The target is an HPt domain-containing protein from Campylobacterota, and the sequence shown may be only one domain of it. HPt domains typically relay phosphoryl groups between proteins in bacterial signalling. Every structure and every binding effect described here comes from computation; none has been measured in a laboratory.

Target sequence: MKKIIRETEAIAYEHLKAFGFPEEQITPLVDRAKKDLQANLTKLEILLHEDTISIDEINNVLHALKGLLFNLGNHALAEKLNEIRSHLESDVALKEISQILFDET
Starting design, a 90-residue minibinder: NKNKLMSKEEYIEKFFKAIGFIFDKVFKEPNLTMEELDKKIEEGKKVADEEGKKVLKKIIEARDEGKKKGKSVEEIKIDLFFAAANKISQ

Predicted starting complex, target first:
């Protein structure tokens, strides 16, 4: 399981609890969020390895990831993804995406 | 760039300002029937301000899609939370 999913799961549990959700409703919300995060990370990984990289499609996936992370309380990572979107045409931005999102440690 | 993300505190405040009625009467309520869910959404429309109405439009769309797909009330409630949260975080 990717580091960002594991870290976001821990953050989301506390965030939703502080939001006021009953305990029995938090687990299904977190489980749905983990599936959505993984699906978007898989889509992003595919896009980053295509022969012709589509900046528009990458931006759309980053937007979806940003929204998910923000709604789950991982605002620091959501802000970082939103900053990366502002200079997405650069090779630096694409390397940042790989380093931040696909680190397994 | 003027597209700064709102803080956690701003997000929570905006969420409850926009749809606090729905949160209390739908998201926190166990064992709702579909009829009860529909009634609470209609009540929410009556108390919503302009921002709340924009969020409720997304909630209604997600409910109608979930009904069309034959989802349970509990599955729909998960869909509604994320539809609302996504709209508010834009």
């Amino acid at each position: 399981m990717k580091k960002i999913i594991r870290e976001t799961e821990a953050i989301a549990y506390e965030h939703l609890k502080a939001f006021g959700f009953p305990e029995e409703q938090i687990t299904p919300l977190v489980d749905r969020a983990k599936k959505d995060l993984q699906a978007n990370l898989t889509k992003l990984e595919i896009l980053l390895h295509e022969d012709t990289i589509s900046i528009d499609e990458i931006n759309n996936v980053l937007h979806a990831l940003k929204g998910l992370l923000f709604n789950l309380g991982n605002h620091a990572l959501a802000e970082k993804l939103n900053e990366i979107r502002s200079h997405l045409e650069s090779d630096v931005a694409l390397k940042e995406i790989s380093q931040i999102l696909f680190d397994e440690t | 760039n003027k597209n700064k993300l709102m803080s956690k505190e701003e997000y929570i405040e905006k969420f409850f300002k926009a749809i606090g009625f729905i949160f209390d009467k739908v998201f926190k309520e166990p064992n709702l029937t579909m009829e009860e869910l529909d009634k609470k959404i209609e009540e929410g429309k009556k108390v919503a301000d302009e921002e709340g109405k924009k969020v409720l439009k997304k909630i209604i769309e997600a409910r109608d899609e979930g009904k069309k797909k034959g989802k349970s009330v509990e599955e729909i409630k998960i869909d509604l939370f994320f539809a609302a949260a996504n709209k508010i975080s834009q």

The starting design lays two of its helices, the first and the fourth, against the target. On helix 1, the binder's Tyr11, Ile12, Phe15, Phe16 and Phe23 gather around the target's Phe19, with Phe23 also reaching the target's Phe21. Phe27, further along, packs on Phe21, and its backbone hydrogen-bonds to Gln25. On helix 4, Ile78 packs on the target's Pro28, Leu29 and Arg32, Asp79 forms a salt bridge with Arg32, Phe81 covers Leu16, Phe21 and Leu29, and Phe82 packs on Leu29 and Arg32. Near the end of that helix, Asn86 hydrogen-bonds to the target's Asn71. The N-terminal loop adds Leu5 and Met6 against Phe70, and Lys8 binds around Gly73 and His75. This is the first working design.

If we introduce p.Leu5Ser + p.Met6Leu, what we will see is looser predicted binding. Both residues sit in the binder's N-terminal loop. Leu5 packs on the target's Phe70, Ala78 and Glu79, whereas Ser5 only grazes Glu79. Leu6 keeps the packing on Phe70 and adds a backbone hydrogen bond to His75, but nearby Lys8 loses its packing on that histidine. The likely cost is Ser5, too small and polar to replace leucine's greasy contact. The working design is unchanged.

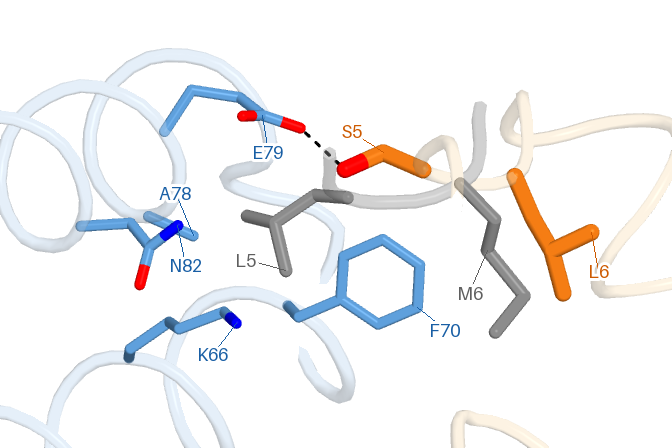
Close-up of p.Leu5Ser and p.Met6Leu with the target's Lys66, Phe70, Ala78, Glu79 and Asn82; old side chains are gray, new ones orange and target residues blue. Dashes in these pictures mark polar contacts in a single prediction; some don't hold up in repeat predictions, and the text doesn't count them.

For the p.Phe23Trp + p.Phe81His variant, we'd expect binding to be weaker than the working design's. Phe23, on helix 1, packs on the target's Phe19 and Phe21; Phe81, on helix 4, covers Leu16, Phe21 and Leu29. The model gives no trustworthy placement for the variant, so its new contacts cannot be read. Histidine is more polar than phenylalanine and may suit that greasy patch less well, but the pair is not separated. The working design stands.

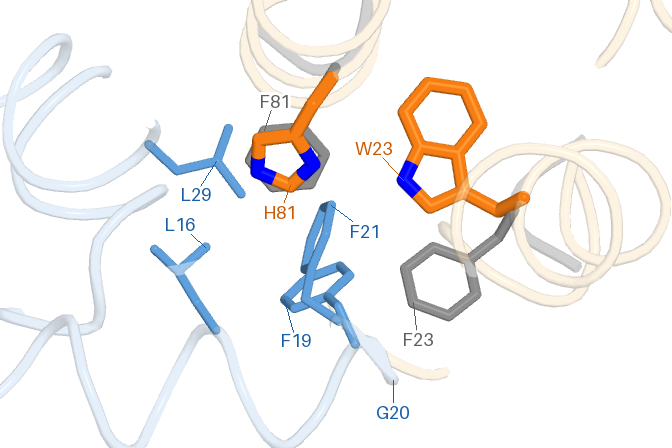
Close-up of p.Phe23Trp and p.Phe81His with the target's Leu16, Phe19, Gly20, Phe21 and Leu29.

Curator note — with p.Ser7Glu + p.Ile78Leu in place, the binder plausibly binds the target much worse. Ser7, in the N-terminal loop, makes only faint contact with the target's Phe70 and His75. Ile78, on helix 4, packs on Pro28, Leu29 and Arg32. The variant's pose is too uncertain to show what replaces these contacts. Leucine is as greasy as isoleucine but branches differently, so shape may matter at 78; the new charge at 7 could equally be to blame. Neither mutation is kept.

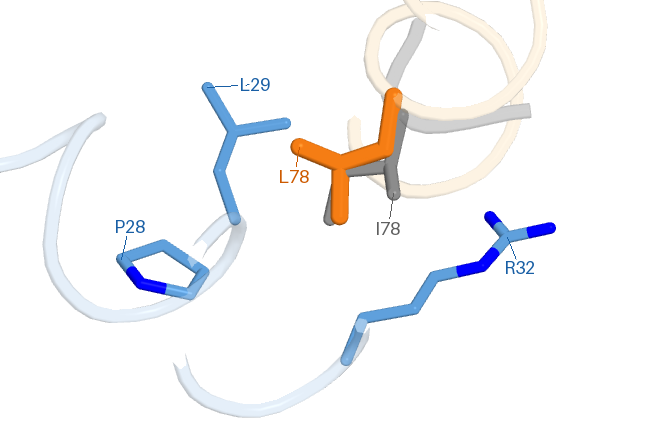
Close-up of p.Ile78Leu with the target's Pro28, Leu29 and Arg32.

The p.Lys8Tyr + p.Asp79Asn variant's predicted binding to the target underperforms the working design's. Lys8, at the start of helix 1, packs on the target's Gly73 and His75 and hydrogen-bonds to the backbone of Gly73. Tyr8 turns to His15 instead, with a hydrogen bond and packing, while still packing on His75. On helix 4, Asn79 keeps only a hydrogen bond to Arg32 where Asp79 has a salt bridge. Losing that charge pairing probably hurts, though Tyr8 may contribute. The working design carries on as before.

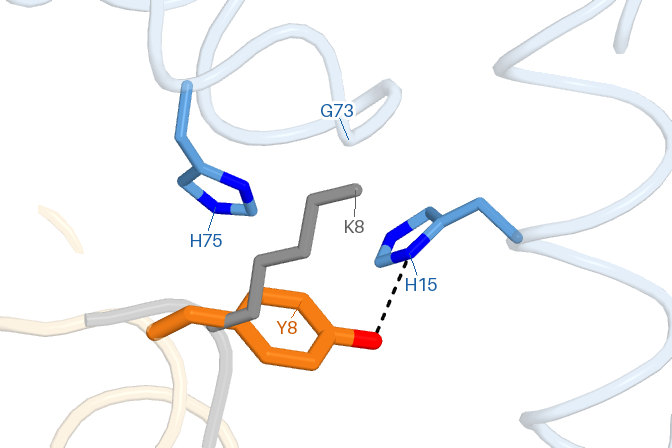
Close-up of p.Lys8Tyr with the target's His15, Gly73 and His75.

If we introduce p.Phe23His + p.Asp79Phe, what we will see is much looser predicted binding. Phe23 gives up its place on helix 1 against the target's Phe19 and Phe21, and Asp79 its salt bridge with Arg32 on helix 4. No reliable pose emerges to show the new contacts. Phenylalanine cannot pair with arginine's charge as aspartate does, which may explain part of the loss; how much belongs to His23 is unknown. Both mutations are dropped.

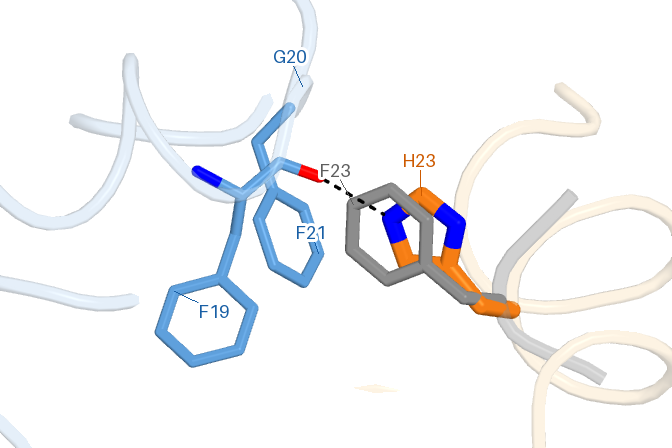
Close-up of p.Phe23His with the target's Phe19, Gly20 and Phe21.

For the p.Leu5Lys + p.Glu29Asp variant, we'd expect binding to be weaker than the working design's. Leu5 is the loop residue packed on the target's Phe70, Ala78 and Glu79; Glu29, in the loop after helix 1, just brushes Gln25. The variant's placement is unclear, so its contacts stay unknown. A charged lysine is probably a poor stand-in for leucine beside Phe70 and Ala78, even with Glu79 nearby. The working design remains in place.

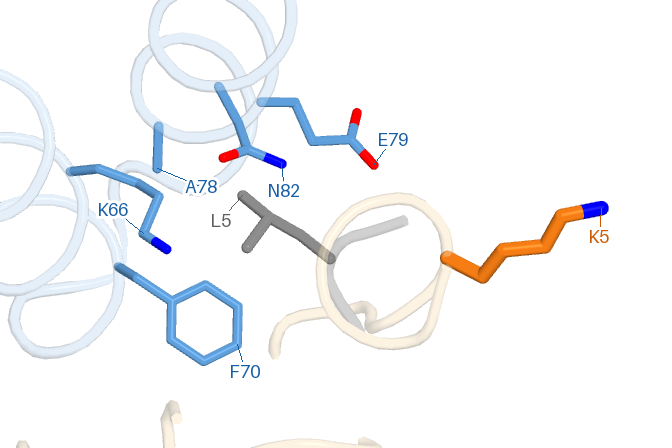
Close-up of p.Leu5Lys, laid onto the earlier design's pose, with the target's Lys66, Phe70, Ala78, Glu79 and Asn82.

Curator note — with p.Phe23Tyr + p.Asp79Glu in place, the binder plausibly binds the target worse. On helix 1, Tyr23 gains hydrogen bonds to the backbone of the target's Phe19 and Gly20 and still packs on Phe19, but no longer on Phe21. On helix 4, Glu79 preserves the salt bridge with Arg32. Phe27 loses its backbone hydrogen bond to Gln25. The lost contacts with Phe21 and Gln25 may outweigh the new polar ones. The working design does not change.

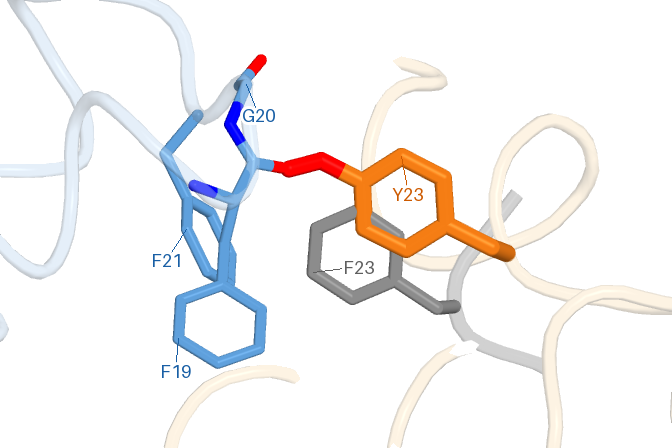
Close-up of p.Phe23Tyr with the target's Phe19, Gly20 and Phe21.

The p.Ile78Met + p.Asn86Gln variant's predicted binding to the target falls far below the working design's. Both residues are on helix 4: Ile78 packs on the target's Pro28, Leu29 and Arg32, and Asn86 hydrogen-bonds to Asn71. The new pose is not dependable enough to trace either contact. Methionine is greasy but longer and more flexible than isoleucine, which may fit this spot less well. The result does not say which mutation matters more, and neither is carried forward.

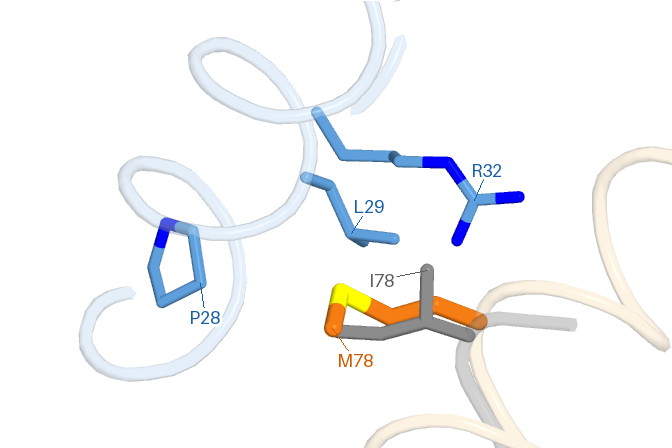
Close-up of p.Ile78Met with the target's Pro28, Leu29 and Arg32.

If we introduce p.Phe23Arg + p.Phe27Tyr, what we will see is tighter predicted binding. On helix 1, Arg23 hydrogen-bonds to the backbone of the target's Phe19 and packs on Gly20 and Phe21. Tyr27 keeps its backbone hydrogen bond to Gln25 and packs on Gln25 and Leu29 as well as Phe21. Ile19 now packs on Phe21, while Tyr11 lets go of Phe19. Arginine's ability to pack and hydrogen-bond at once may help, though the pair shares the credit. Both mutations enter the working design.

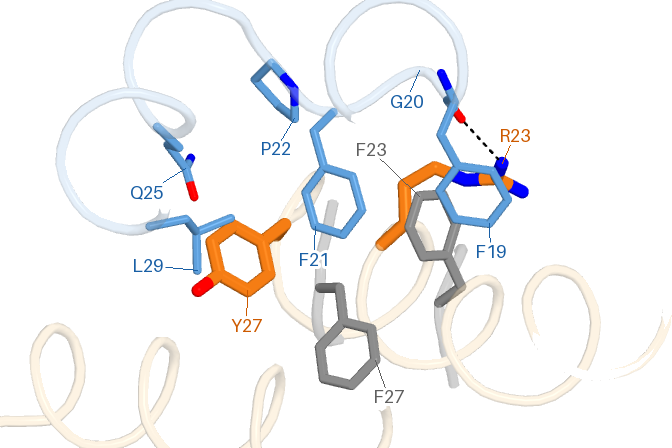
Close-up of p.Phe23Arg and p.Phe27Tyr with the target's Phe19, Gly20, Phe21, Pro22, Gln25 and Leu29.

For the p.Ser7Ile + p.Lys28Glu variant, we'd expect binding to be much weaker than the working design's. Residue 7, in the N-terminal loop, has no steady contact with the target before or after. Residue 28, at the end of helix 1, lightly touches the target's Gly20 and Pro22 in both versions. The contacts therefore do not explain so large a drop, and the reversed charge at 28 is only one possible factor. The working design keeps Ser7 and Lys28.

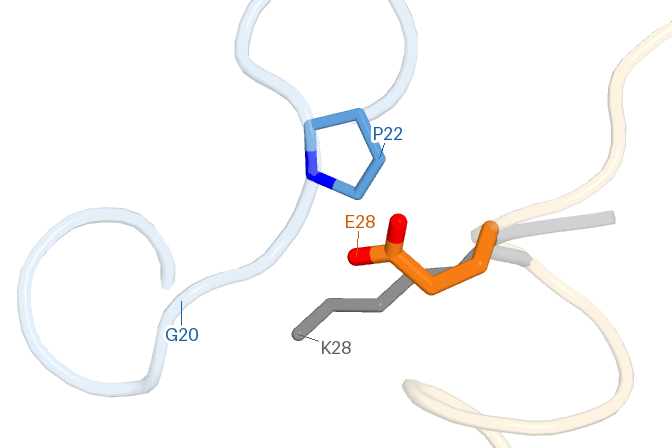
Close-up of p.Lys28Glu with the target's Gly20 and Pro22.

Curator note — with p.Tyr11Ser + p.Gly20Leu in place, the binder plausibly binds the target worse. Tyr11, on helix 1, now hydrogen-bonds to the backbone of the target's Phe70 and Asn71 and packs on Phe70 and His75. Ser11 has no steady contact with the target, and Lys8 loses its packing on His75. Residue 20, also on helix 1, has no steady target contact either way. Serine is probably too small to replace tyrosine's reach. The working design retains Tyr11 and Gly20.

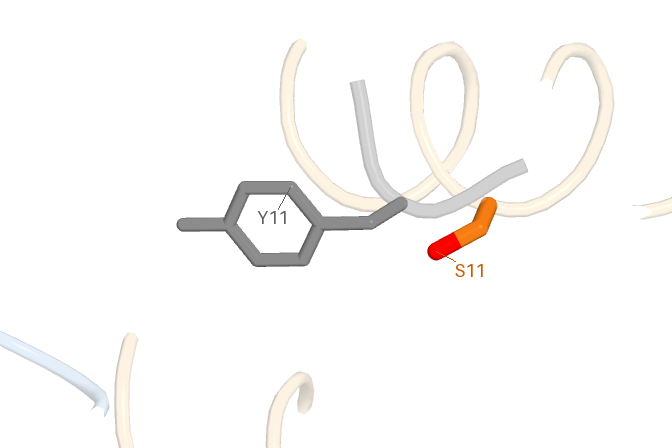
Close-up of p.Tyr11Ser, with the old binder laid onto the new pose and no target residue close enough to be drawn.

The p.Phe81Trp + p.Ser89Asp variant's predicted binding to the target underperforms the working design's. On helix 4, Trp81 keeps the contacts with the target's Leu16, Phe21 and Leu29 and adds Asn71. At the helix end, Asp89 still packs on Gly67 but exchanges serine's hydrogen bond to Asn71 for a salt bridge with Lys66. That lost hydrogen bond may matter, yet the new contacts do not make the decline obvious. Phe81 and Ser89 stay.

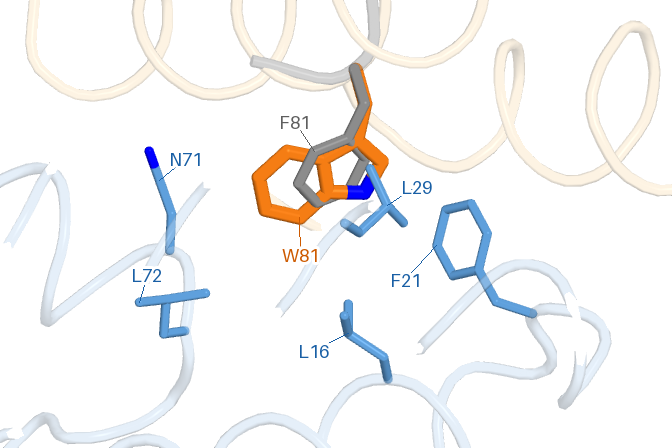
Close-up of p.Phe81Trp with the target's Leu16, Phe21, Leu29, Asn71 and Leu72.

If we introduce p.Tyr11Asn + p.Arg23Gln, what we will see is much looser predicted binding. Both positions are on helix 1. Tyr11 binds around the target's Phe70, Asn71 and His75; Arg23 hydrogen-bonds to the backbone of Phe19 and packs on Gly20 and Phe21. The variant has no clear pose from which to read replacements. Asparagine lacks tyrosine's aromatic ring, a plausible loss beside Phe70, but glutamine's share cannot be separated. The working design is untouched.

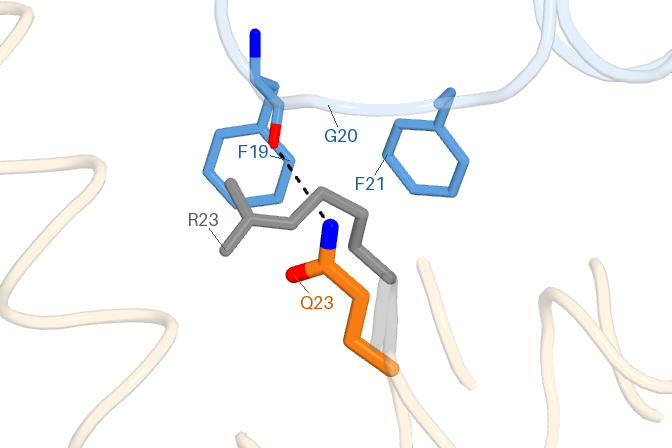
Close-up of p.Arg23Gln with the target's Phe19, Gly20 and Phe21.

For the p.Asn3Gln + p.Tyr27Phe variant, we'd expect binding to be stronger than the working design's. Gln3, in the N-terminal loop, comes within faint reach of the target's His63, where Asn3 has no steady contact. On helix 1, Phe27 keeps tyrosine's packing on Phe21, Gln25 and Leu29 but not the backbone hydrogen bond to Gln25. Asn86 also loses its hydrogen bond to Asn71. These contacts do not explain the gain. Both mutations are adopted, returning position 27 to its original phenylalanine.

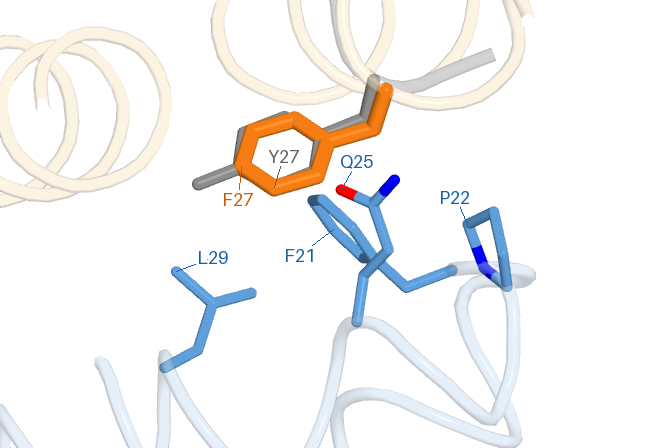
Close-up of p.Tyr27Phe with the target's Phe21, Pro22, Gln25 and Leu29.

Curator note — with p.Arg23Gly + p.Phe27Gln in place, the binder plausibly binds the target much worse. Arg23 now packs on the target's Phe19 as well as Gly20 and Phe21, and hydrogen-bonds to the backbone of Phe19; Phe27 packs on Phe21, Gln25 and Leu29. The replacement pose is uncertain. Still, glycine has no side chain to offer, and glutamine is more polar than phenylalanine, so a loss of packing along helix 1 is a reasonable inference. Neither change is retained.

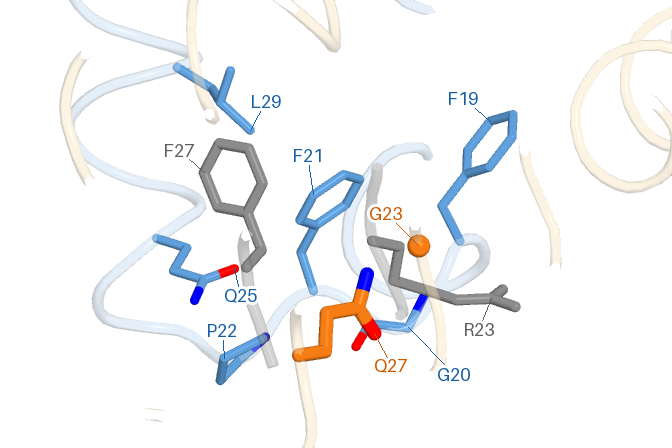
Close-up of p.Arg23Gly and p.Phe27Gln with the target's Phe19, Gly20, Phe21, Pro22, Gln25 and Leu29.

The p.Arg23His + p.Ser89Thr variant's predicted binding to the target falls far below the working design's. On helix 1, His23 still hydrogen-bonds to the backbone of the target's Phe19 and packs on Phe19 and Phe21, but leaves Gly20. On helix 4, Thr89 packs on Phe70, giving up serine's packing on Gly67 and hydrogen bond to Asn71. New loop contacts, including Leu5 on Ala78 and Met6 on Phe70, do not prevent the drop. The lost bond to Asn71 may contribute. The working design holds.

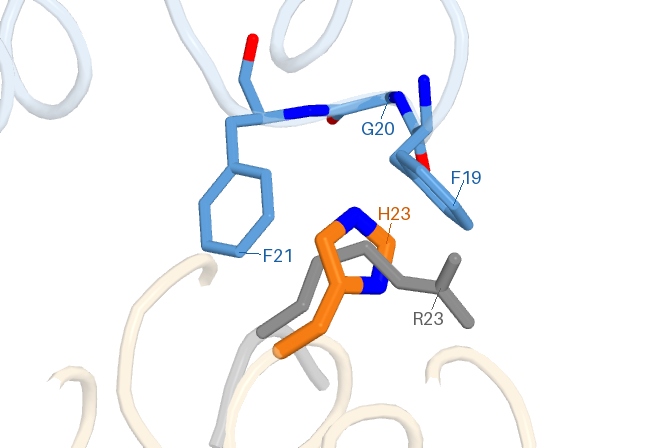
Close-up of p.Arg23His with the target's Phe19, Gly20 and Phe21.

If we introduce p.Arg23Lys + p.Ser89Ala, what we will see is looser predicted binding. Lys23 reproduces arginine's listed contacts on helix 1: a hydrogen bond to the backbone of the target's Phe19, and packing on Phe19, Gly20 and Phe21. At the end of helix 4, Ala89 packs on Gly67 and gains a backbone hydrogen bond to Lys66, but loses serine's bond to Asn71. Alanine has no hydroxyl to restore it, a likely part of the cost. Arg23 and Ser89 remain.

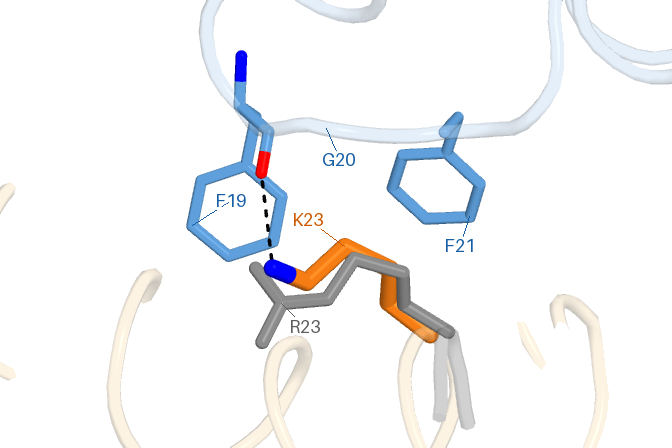
Close-up of p.Arg23Lys with the target's Phe19, Gly20 and Phe21.

For the p.Phe16Ile + p.Lys77Tyr variant, we'd expect binding to be much weaker than the working design's. Phe16, on helix 1, packs on the target's Phe19; Lys77, at the start of the helix 4 contact surface, hydrogen-bonds to Gln25. No firm pose shows what either replacement does. Isoleucine is smaller and lacks an aromatic ring, so it may cover Phe19 less well, but Tyr77 could also be responsible. The working design keeps both original residues.

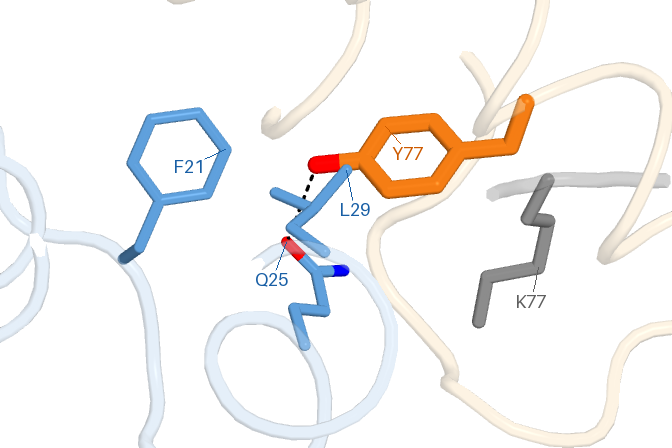
Close-up of p.Lys77Tyr with the target's Phe21, Gln25 and Leu29.

Curator note — with p.Ala18Tyr + p.Asn86Gln in place, the binder plausibly binds the target better. Residue 18, on helix 1, has no steady target contact as alanine or tyrosine. Residue 86, on helix 4, only lightly touches the target's Asn71 before and after. The contacts leave the gain unexplained and do not show which mutation provides it. Both join the working design.

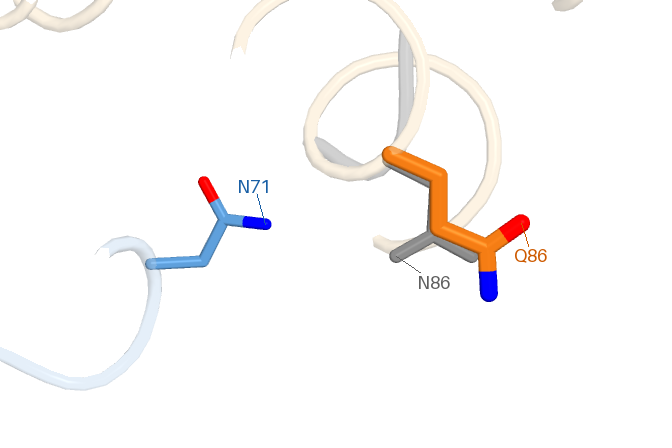
Close-up of p.Asn86Gln with the target's Asn71.

This last working design is the best overall, and its binding is predicted to be far stronger than the starting design's. It differs from the start by p.Asn3Gln + p.Ala18Tyr + p.Phe23Arg + p.Asn86Gln.

Final design: NKQKLMSKEEYIEKFFKYIGFIRDKVFKEPNLTMEELDKKIEEGKKVADEEGKKVLKKIIEARDEGKKKGKSVEEIKIDLFFAAAQKISQ

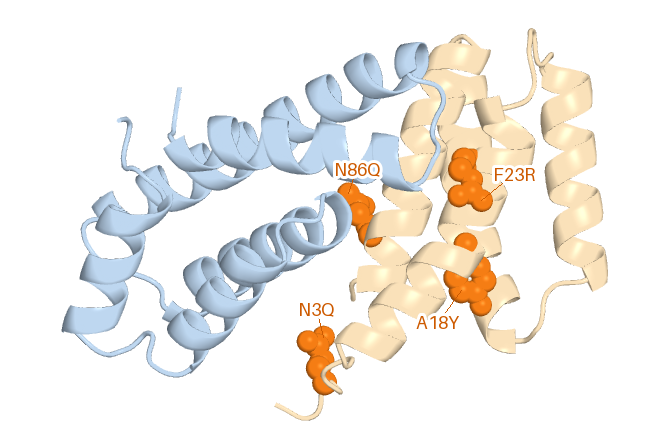
The whole final complex, with the target in pale blue, the binder in pale orange and the side chains that differ from the start as orange spheres.

What this target wants, as far as the predictions go, is a greasy two-helix surface with polar contacts at its edges. On helix 1, they favor aromatic residues at 15, 16 and 27 against the target's His15, Phe19, Phe21 and Leu29. Position 27 accepts phenylalanine or tyrosine in improving pairs, while glutamine appears in a much weaker one. Tyr11 is worth keeping for its contacts with Phe70 and Asn71; both smaller polar replacements come with losses. At 23, arginine is the favored choice, combining packing with a hydrogen bond to the backbone of Phe19, although no round tests it alone.

On helix 4, the predictions favor isoleucine at 78 against Pro28, Leu29 and Arg32, and phenylalanine at 81 and 82 over the neighboring greasy patch. Asp79 suits Arg32: losing the negative charge accompanies weaker binding, and glutamate does not improve it despite keeping the salt bridge. Ser89 is best left to bond with Asn71, since aspartate, threonine and alanine all appear in weaker variants. Lys77 is also worth preserving for its bond to Gln25.

In the N-terminal loop, leucine at 5 looks safer than serine or lysine, and changes at 7 are risky, as both tested pairs lose heavily. The main things to avoid are polar or undersized replacements in the greasy patch and the loss of charge opposite Arg32. Because mutations arrive in pairs, these remain leanings rather than proofs, and the benefits accompanying Gln3, Tyr18 and Gln86 have no clear contact-based explanation.